# Fitting a minibinder to YaaA, side chain by side chain

The starting design is an 86-residue minibinder that lays its second and third helices against the S4 domain-containing protein YaaA, from the Terrabacteria group.

Target sequence: MEIKIDSDYIKLDQALKYADVVSTGGHAKILIQDGFVKVNGEVETRRGKKLRSGDTVEVEGEIITIV

Starting design: SLLEAVLREARRHYEEIKKLVAGRSERLRKEVERRYKVARKIIKQGAKEFAGESPEVQSRKLRKLARKLMRMLRRKAEREVAKEEQ

Predicted starting complex, target first:
């Protein structure tokens, strides 16, 4: 799936919520901090990681592309 | 309590998912268990986040959250099983 952003970046936890991959802030926080989320193929544990156009997020078999 | 009822329902789904991976590698079985324990943490946190809502809204939101988590776990387990069968 793709997320179109108008700004320079979107934070990782915001991207997961926007994509409806997670239901709550706590859902996003726990998934990220417990190592279930990859950004550009590498595990990311910072919920505030800045994602820019071209970045990919993989979580629970879902792939999110920032555009 | 609502939390106990929701966790009990999630446990039932987890038992079904365990059957999907029962004949698979120890790594896959342990990964499914680890992800289930994380799902329980998320459900418990959700109960705290929804505590300010009406009882009906709390029930609806917490059950929706738990069902989403168990669906995600099942999909992950199914994909990993398919990979091992290649």
């Amino acid at each position: 799936m793709e997320i179109k952003i108008d700004s320079d970046y979107i934070k990782l936890d915001q991207a997961l919520k926007y994509a409806d991959v997670v239901s709550t802030g706590g859902h996003a926080k726990i998934l990220i901090q417990d190592g279930f989320v990859k950004v550009n193929g590498e595990v990311e544990t910072r919920r505030g990681k800045k994602l820019r156009s071209g970045d990919t997020v993989e979580v629970e078999g879902e792939i999110i592309t920032i555009v | 309590s609502l939390l106990e009822a929701v966790l009990r329902e999630a446990r039932r789904h987890y038992e079904e998912i365990k059957k999907l991976v029962a004949g698979r590698s120890e790594r896959l079985r342990k990964e499914v268990e680890r992800r289930y324990k994380v799902a329980r943490k998320i459900i418990k946190q959700g109960a705290k986040e929804f505590a300010g809502e009406s009882p009906e809204v709390q029930s609806r939101k917490l059950r929706k959250l738990a069902r989403k988590l168990m669906r995600m776990l099942r999909r992950k387990a199914e994909r990993e099983v398919a990979k091992e069968e290649q």

From the binder's second helix, Arg34, Arg35 and Val38 gather around target Phe36. Binder Lys41 forms a salt bridge with target Asp34, Ile42 rests on the target's His27, Ile30 and Leu31, and Glu49 hydrogen-bonds to the backbone of target Gly26. From the third helix, Lys68 reaches the target loop at Asp20, Leu69 leans on target His27, and Met72 and Arg79 meet target Glu60.

All structures and binding effects here are computed, and none has been tested experimentally. Each round mutates the best binder so far, called the working design.

## Round 1

Swapped into the working design, glutamine in place of Lys41 and asparagine in place of Arg75 impair predicted binding. No reliable pose emerges. Glutamine lacks the charge that pairs with target Asp34, a plausible cause, while Arg75 has no steady contact to lose.

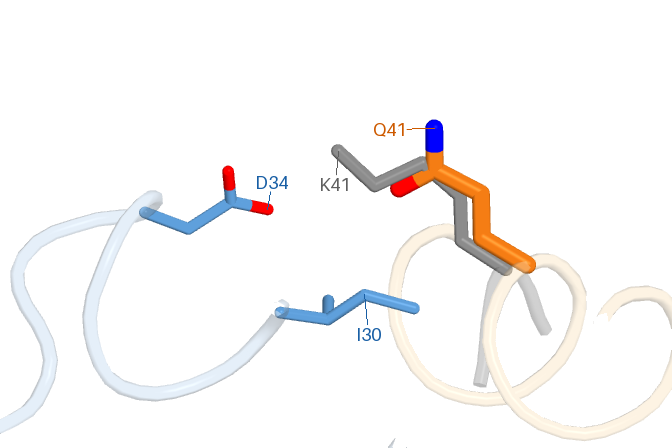
Glutamine in place of Lys41 near target Ile30 and Asp34, with the old side chain gray, the new one orange and target residues blue. In every panel, a dashed line is a polar contact in that particular model; the text goes by what most predictions agree on, which may be fewer bonds.

## Round 2

Glutamine in place of Lys41, now with histidine in place of Arg79, is worth a look because it also lowers predicted binding. The pose is again uncertain. The shared mutation points toward the salt bridge, although Arg79's hydrogen bond to the backbone of target Glu60 is also at stake.

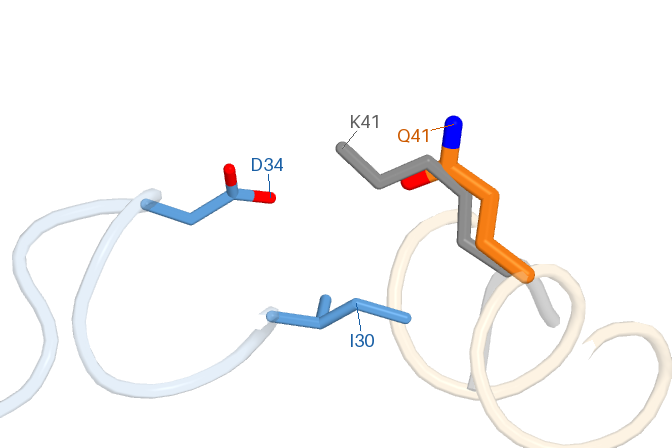
Glutamine in place of Lys41, beside target Ile30 and Asp34.

## Round 3

With methionine in place of Ala66 and arginine in place of Lys68, the complex is predicted to hold more tightly. Lys68 touches target Val22 and hydrogen-bonds to the backbone of target Asp20. Arginine keeps both contacts, adding a salt bridge with that aspartate and hydrogen bonds to target Ser23 and the Val21 and Val22 backbone.

Its broad guanidinium tip seems well suited to a loop offering several oxygen atoms. Met66 makes no steady contact, though it may still contribute. Both mutations carry forward.

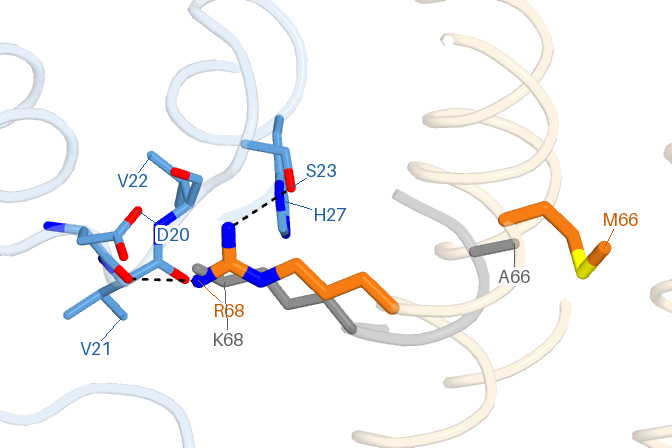
Arginine in place of Lys68 and methionine in place of Ala66, with target Asp20 through Ser23.

## Round 4

A variant with glutamate in place of Ala22, phenylalanine in place of Arg63 and tryptophan in place of Met72 is predicted to bind more strongly than the working design. Where methionine rests only on target Glu60, tryptophan also covers target Leu31 and Phe36 and hydrogen-bonds to the glutamate.

An indole, a wide nonpolar ring system with an NH donor, plausibly matches this mixed patch. Binder positions 22 and 63 have no steady contact before or after, but their effects are not separated out. All three mutations are kept.

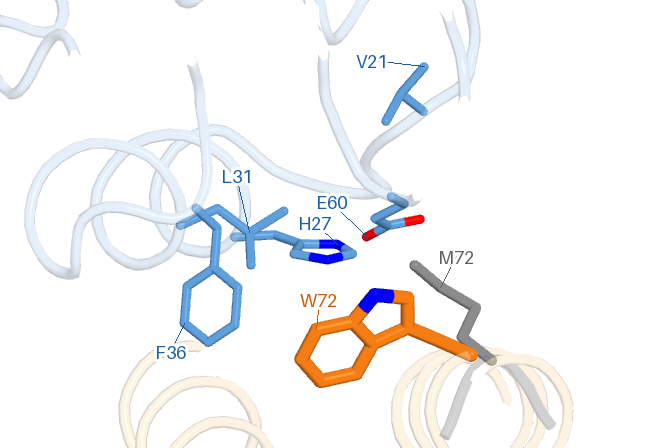
Tryptophan in place of Met72, with target Leu31, Phe36 and Glu60.

## Round 5

Compared with the working design, a variant with tyrosine in place of Ile42 and lysine in place of Arg79 has far worse predicted binding. It cannot be placed with confidence. Ile42 sits against target His27 and Ile30, where tyrosine may be too bulky. Arg79 by now only grazes target Glu60.

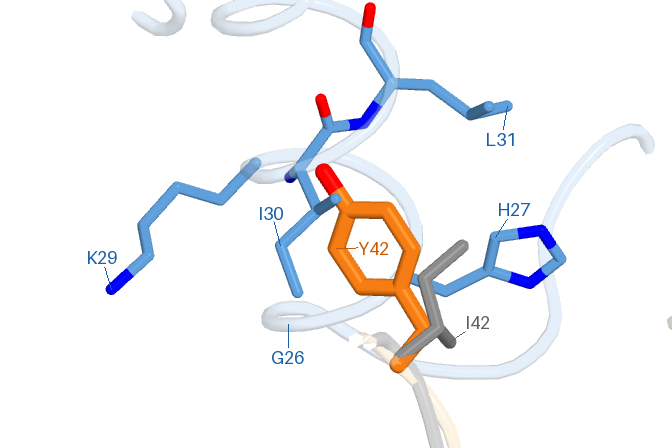
Tyrosine in place of Ile42, overlaid on the earlier pose, with target His27, Ile30 and Leu31.

## Round 6

Introducing glutamine in place of Glu49 and methionine in place of Arg68 sharply impairs predicted binding. The pose is unresolved. Methionine cannot reproduce arginine's polar bonds to the target loop, and neutral glutamine may be a weaker partner for target Thr24 and Gly26, where Glu49 forms hydrogen bonds.

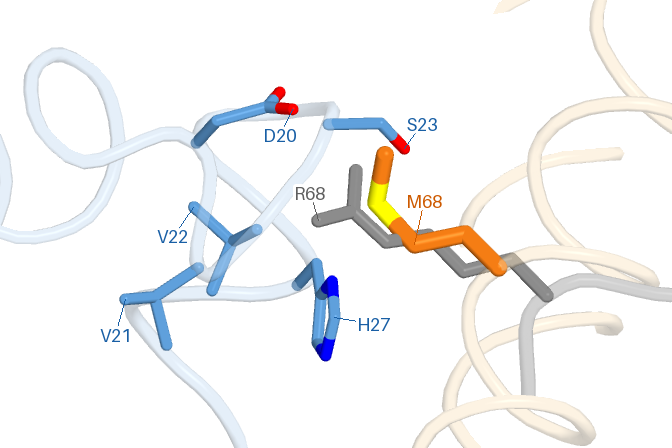
Methionine in place of Arg68, along target Asp20 through Ser23.

## Round 7

Asparagine in place of Leu65 with leucine in place of Arg68 deserves a look for its steep drop in predicted binding. No dependable pose results. Leu65 only brushes target Ser23 and His27, so the likelier cost is losing arginine's charge and hydrogen bonds.

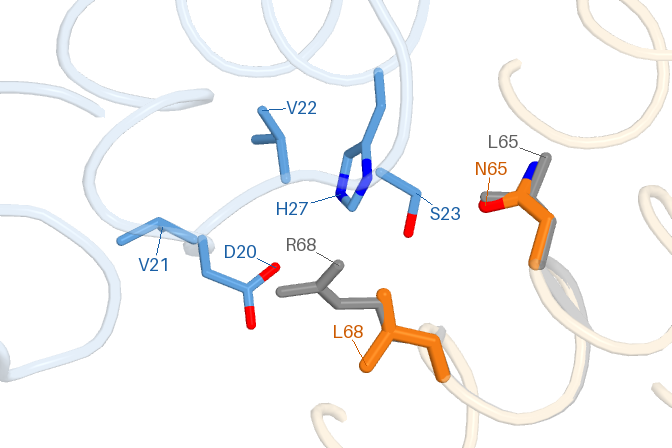
Leucine in place of Arg68 and asparagine in place of Leu65, overlaid on the earlier pose near target Asp20 through Ser23 and His27.

## Round 8

With aspartate in place of Arg34, glycine in place of Lys41 and lysine in place of Arg79, the modelled complex holds far less tightly. Its geometry is uncertain. Glycine has no side chain to offer target Ile30 or Asp34 and may loosen the helix, while aspartate may fall short of target Phe36, where Arg34 rests.

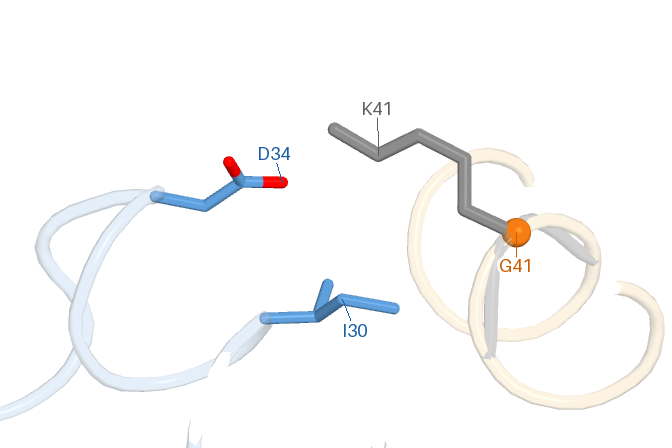
Glycine in place of Lys41, overlaid on the earlier pose beside target Ile30 and Asp34.

## Round 9

A variant with valine in place of Leu65 and arginine in place of Trp72 is expected to bind much less strongly. It finds no convincing pose. Arginine could in principle pair with target Glu60, but probably cannot replace the ring covering target Leu31 and Phe36. Valine, which suits helices less than leucine does, may add to the cost.

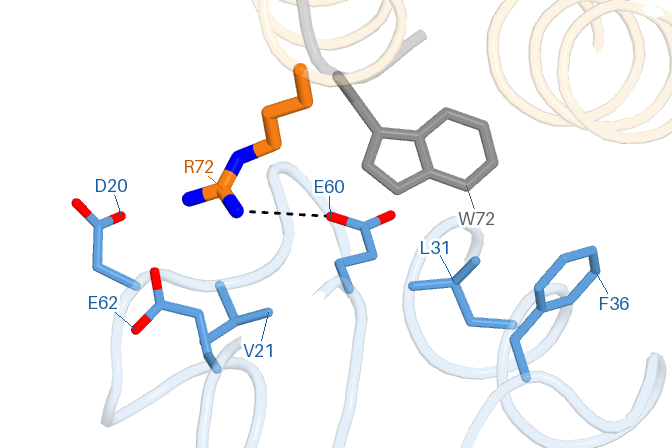
Arginine in place of Trp72, with target Leu31, Phe36 and Glu60.

## Round 10

Set against the working design, a variant with arginine in place of Lys41 and asparagine in place of Ala47 has better predicted binding. Like lysine, arginine lies on target Ile30 and pairs with target Asp34, and position 47 has no steady contact either way. The contacts therefore do not explain the gain. Both mutations join the working design.

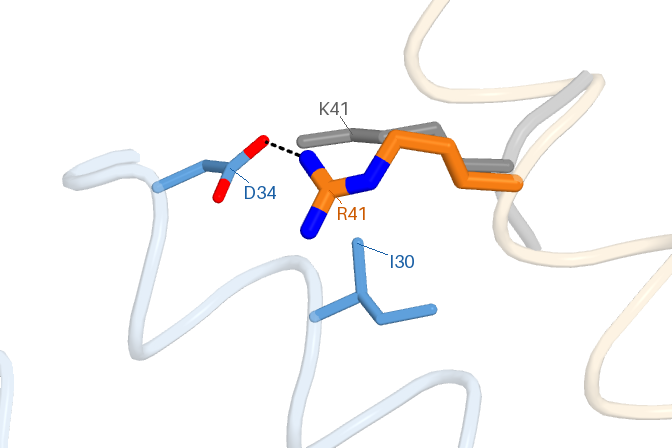
Arginine in place of Lys41, beside target Ile30 and Asp34.

## Round 11

Putting proline in place of Arg41, threonine in place of Ile42 and leucine in place of Phe50 greatly weakens predicted binding. With no trustworthy pose, several causes are possible. Proline removes the charge facing target Asp34 and tends to break helices, threonine offers target Ile30 less nonpolar surface, and leucine replaces the ring resting on target Thr24.

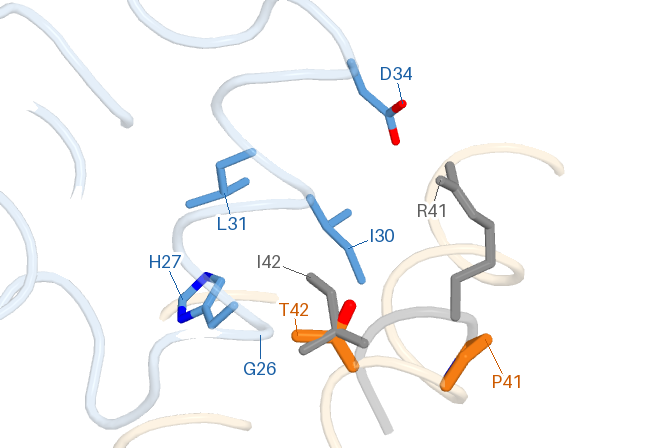
Threonine in place of Ile42 and proline in place of Arg41, with target His27, Ile30 and Asp34.

## Round 12

Valine in place of Ile42 with lysine in place of Glu49 merits attention because predicted binding falls a long way. The placement is unclear. Valine trims the side chain touching target His27 and Ile30. Lysine reverses the charge near target Gly26, at the start of a helix, where exposed backbone NH groups generally favor negative partners.

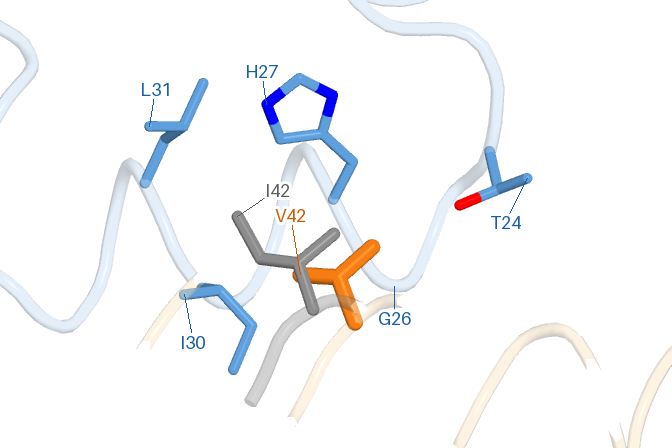
Valine in place of Ile42, with target His27, Ile30 and Leu31.

## Round 13

With asparagine in place of Glu49 and leucine in place of Trp72, the complex is predicted to be far weaker. No firm pose appears. Asparagine may be too short to reach target Gly26, and leucine has neither tryptophan's breadth nor its hydrogen-bond donor for target Glu60.

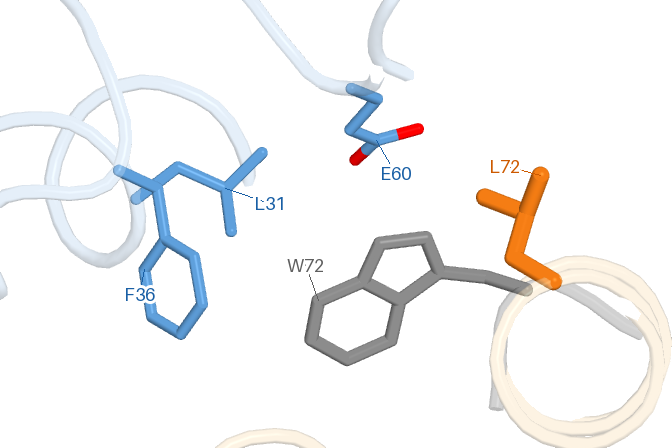
Leucine in place of Trp72, overlaid on the earlier pose with target Leu31, Phe36 and Glu60.

## Round 14

A variant with aspartate in place of Glu49 and glutamine in place of Leu69 is predicted to bind far less strongly. Aspartate keeps the charge but only skims target Thr24 and Gly26, losing the backbone hydrogen bond, which suggests that reach matters. Gln69 trades packing against target His27 for a hydrogen bond.

Elsewhere, binder Gln45 gains contact with target Ile30, but Arg68 lets go of target Val22 and Trp72 of target Leu31.

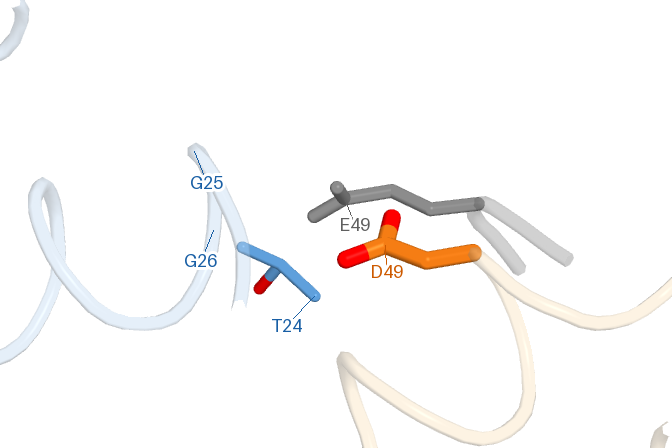
Aspartate in place of Glu49, near target Thr24, Gly25 and Gly26.

## Round 15

Judged against the working design, a variant with leucine in place of Arg41 and valine in place of Arg68 has far worse computed binding. No settled pose is found. Neither nonpolar replacement can form a salt bridge, which probably leaves target Asp34 and Asp20 without their partners.

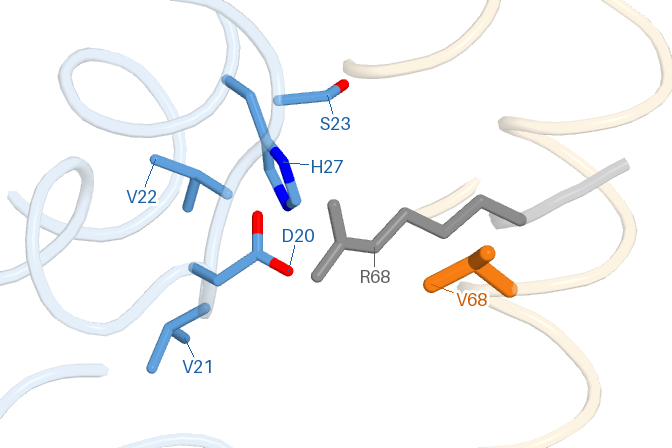
Valine in place of Arg68, along target Asp20 through Ser23.

## Round 16

Restoring lysine in place of Arg68 and methionine in place of Trp72 severely impairs predicted binding. Lysine retains the bonds to target Asp20 and touches target His27, but loses the hydrogen bonds to target Val21, Val22 and Ser23. Methionine meets target His27 and Glu60, giving up the Glu60 hydrogen bond and the packing on target Leu31 and Phe36.

Binder Arg79 regains its bond to the backbone of target Glu60, while Arg41 slips off target Ile30. Keeping just a positive charge and a nonpolar side chain appears insufficient.

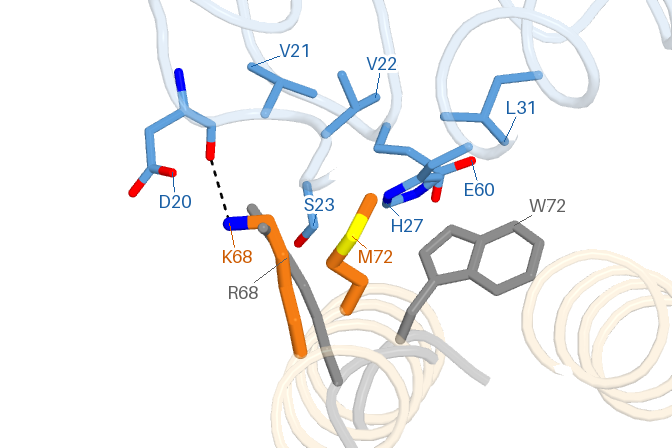
Lysine in place of Arg68 and methionine in place of Trp72, with target Asp20 through Ser23, His27, Leu31 and Glu60.

## Round 17

Phenylalanine in place of both Arg34 and Leu69 is worth examining because it greatly reduces predicted binding. The variant has no assured pose. A rigid ring may crowd target His27, where Leu69 fits, though changing Arg34 beside target Phe36 could also be responsible.

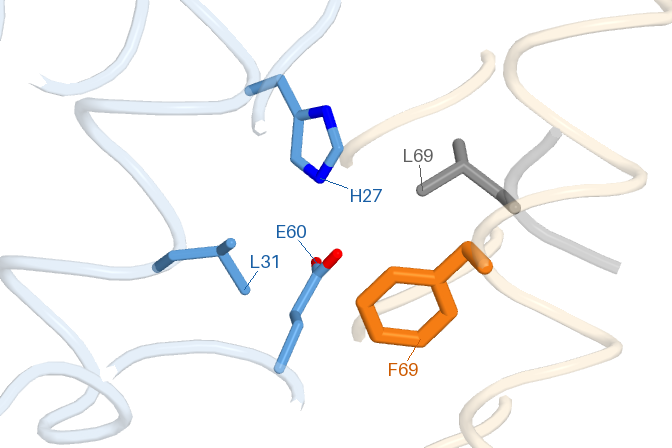
Phenylalanine in place of Leu69, with target His27, Leu31 and Glu60.

## What YaaA wants from a binder

The best design overall is the one from round 10, with a confidently modelled interface and far better predicted binding than the start. It carries Glu22, Arg41, Asn47, Phe63, Met66, Arg68 and Trp72.

Final design: SLLEAVLREARRHYEEIKKLVEGRSERLRKEVERRYKVARRIIKQGNKEFAGESPEVQSRKLFKLMRRLMRWLRRKAEREVAKEEQ

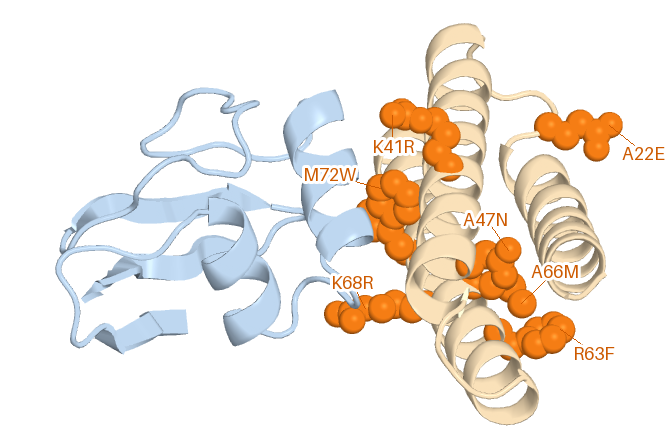
The whole final complex, with the target pale blue, the binder pale orange and side chains that differ from the start as orange spheres.

Because mutations always come in groups here, each position's preference is an inference. On the binder's third helix, the predictions favor arginine at 68, bonding along the target loop from Asp20 to Ser23, and tryptophan at 72, spanning target Leu31, Phe36 and Glu60. Between them, leucine at 69 suits target His27.

On the second helix, they favor a long, positive side chain at 41 for target Asp34, isoleucine at 42 for target His27 and Ile30, and glutamate at 49 to reach the backbone of target Gly26. Binder Arg34, Arg35 and Val38 around target Phe36, and Phe50 on target Thr24, complete the interface.

The predictions argue against removing the positive charge at binder position 41 or 68, giving up the large ring at 72, shortening or changing the charge of Glu49, reshaping Ile42 or Leu69, and putting glycine or proline into the contact face of the second helix.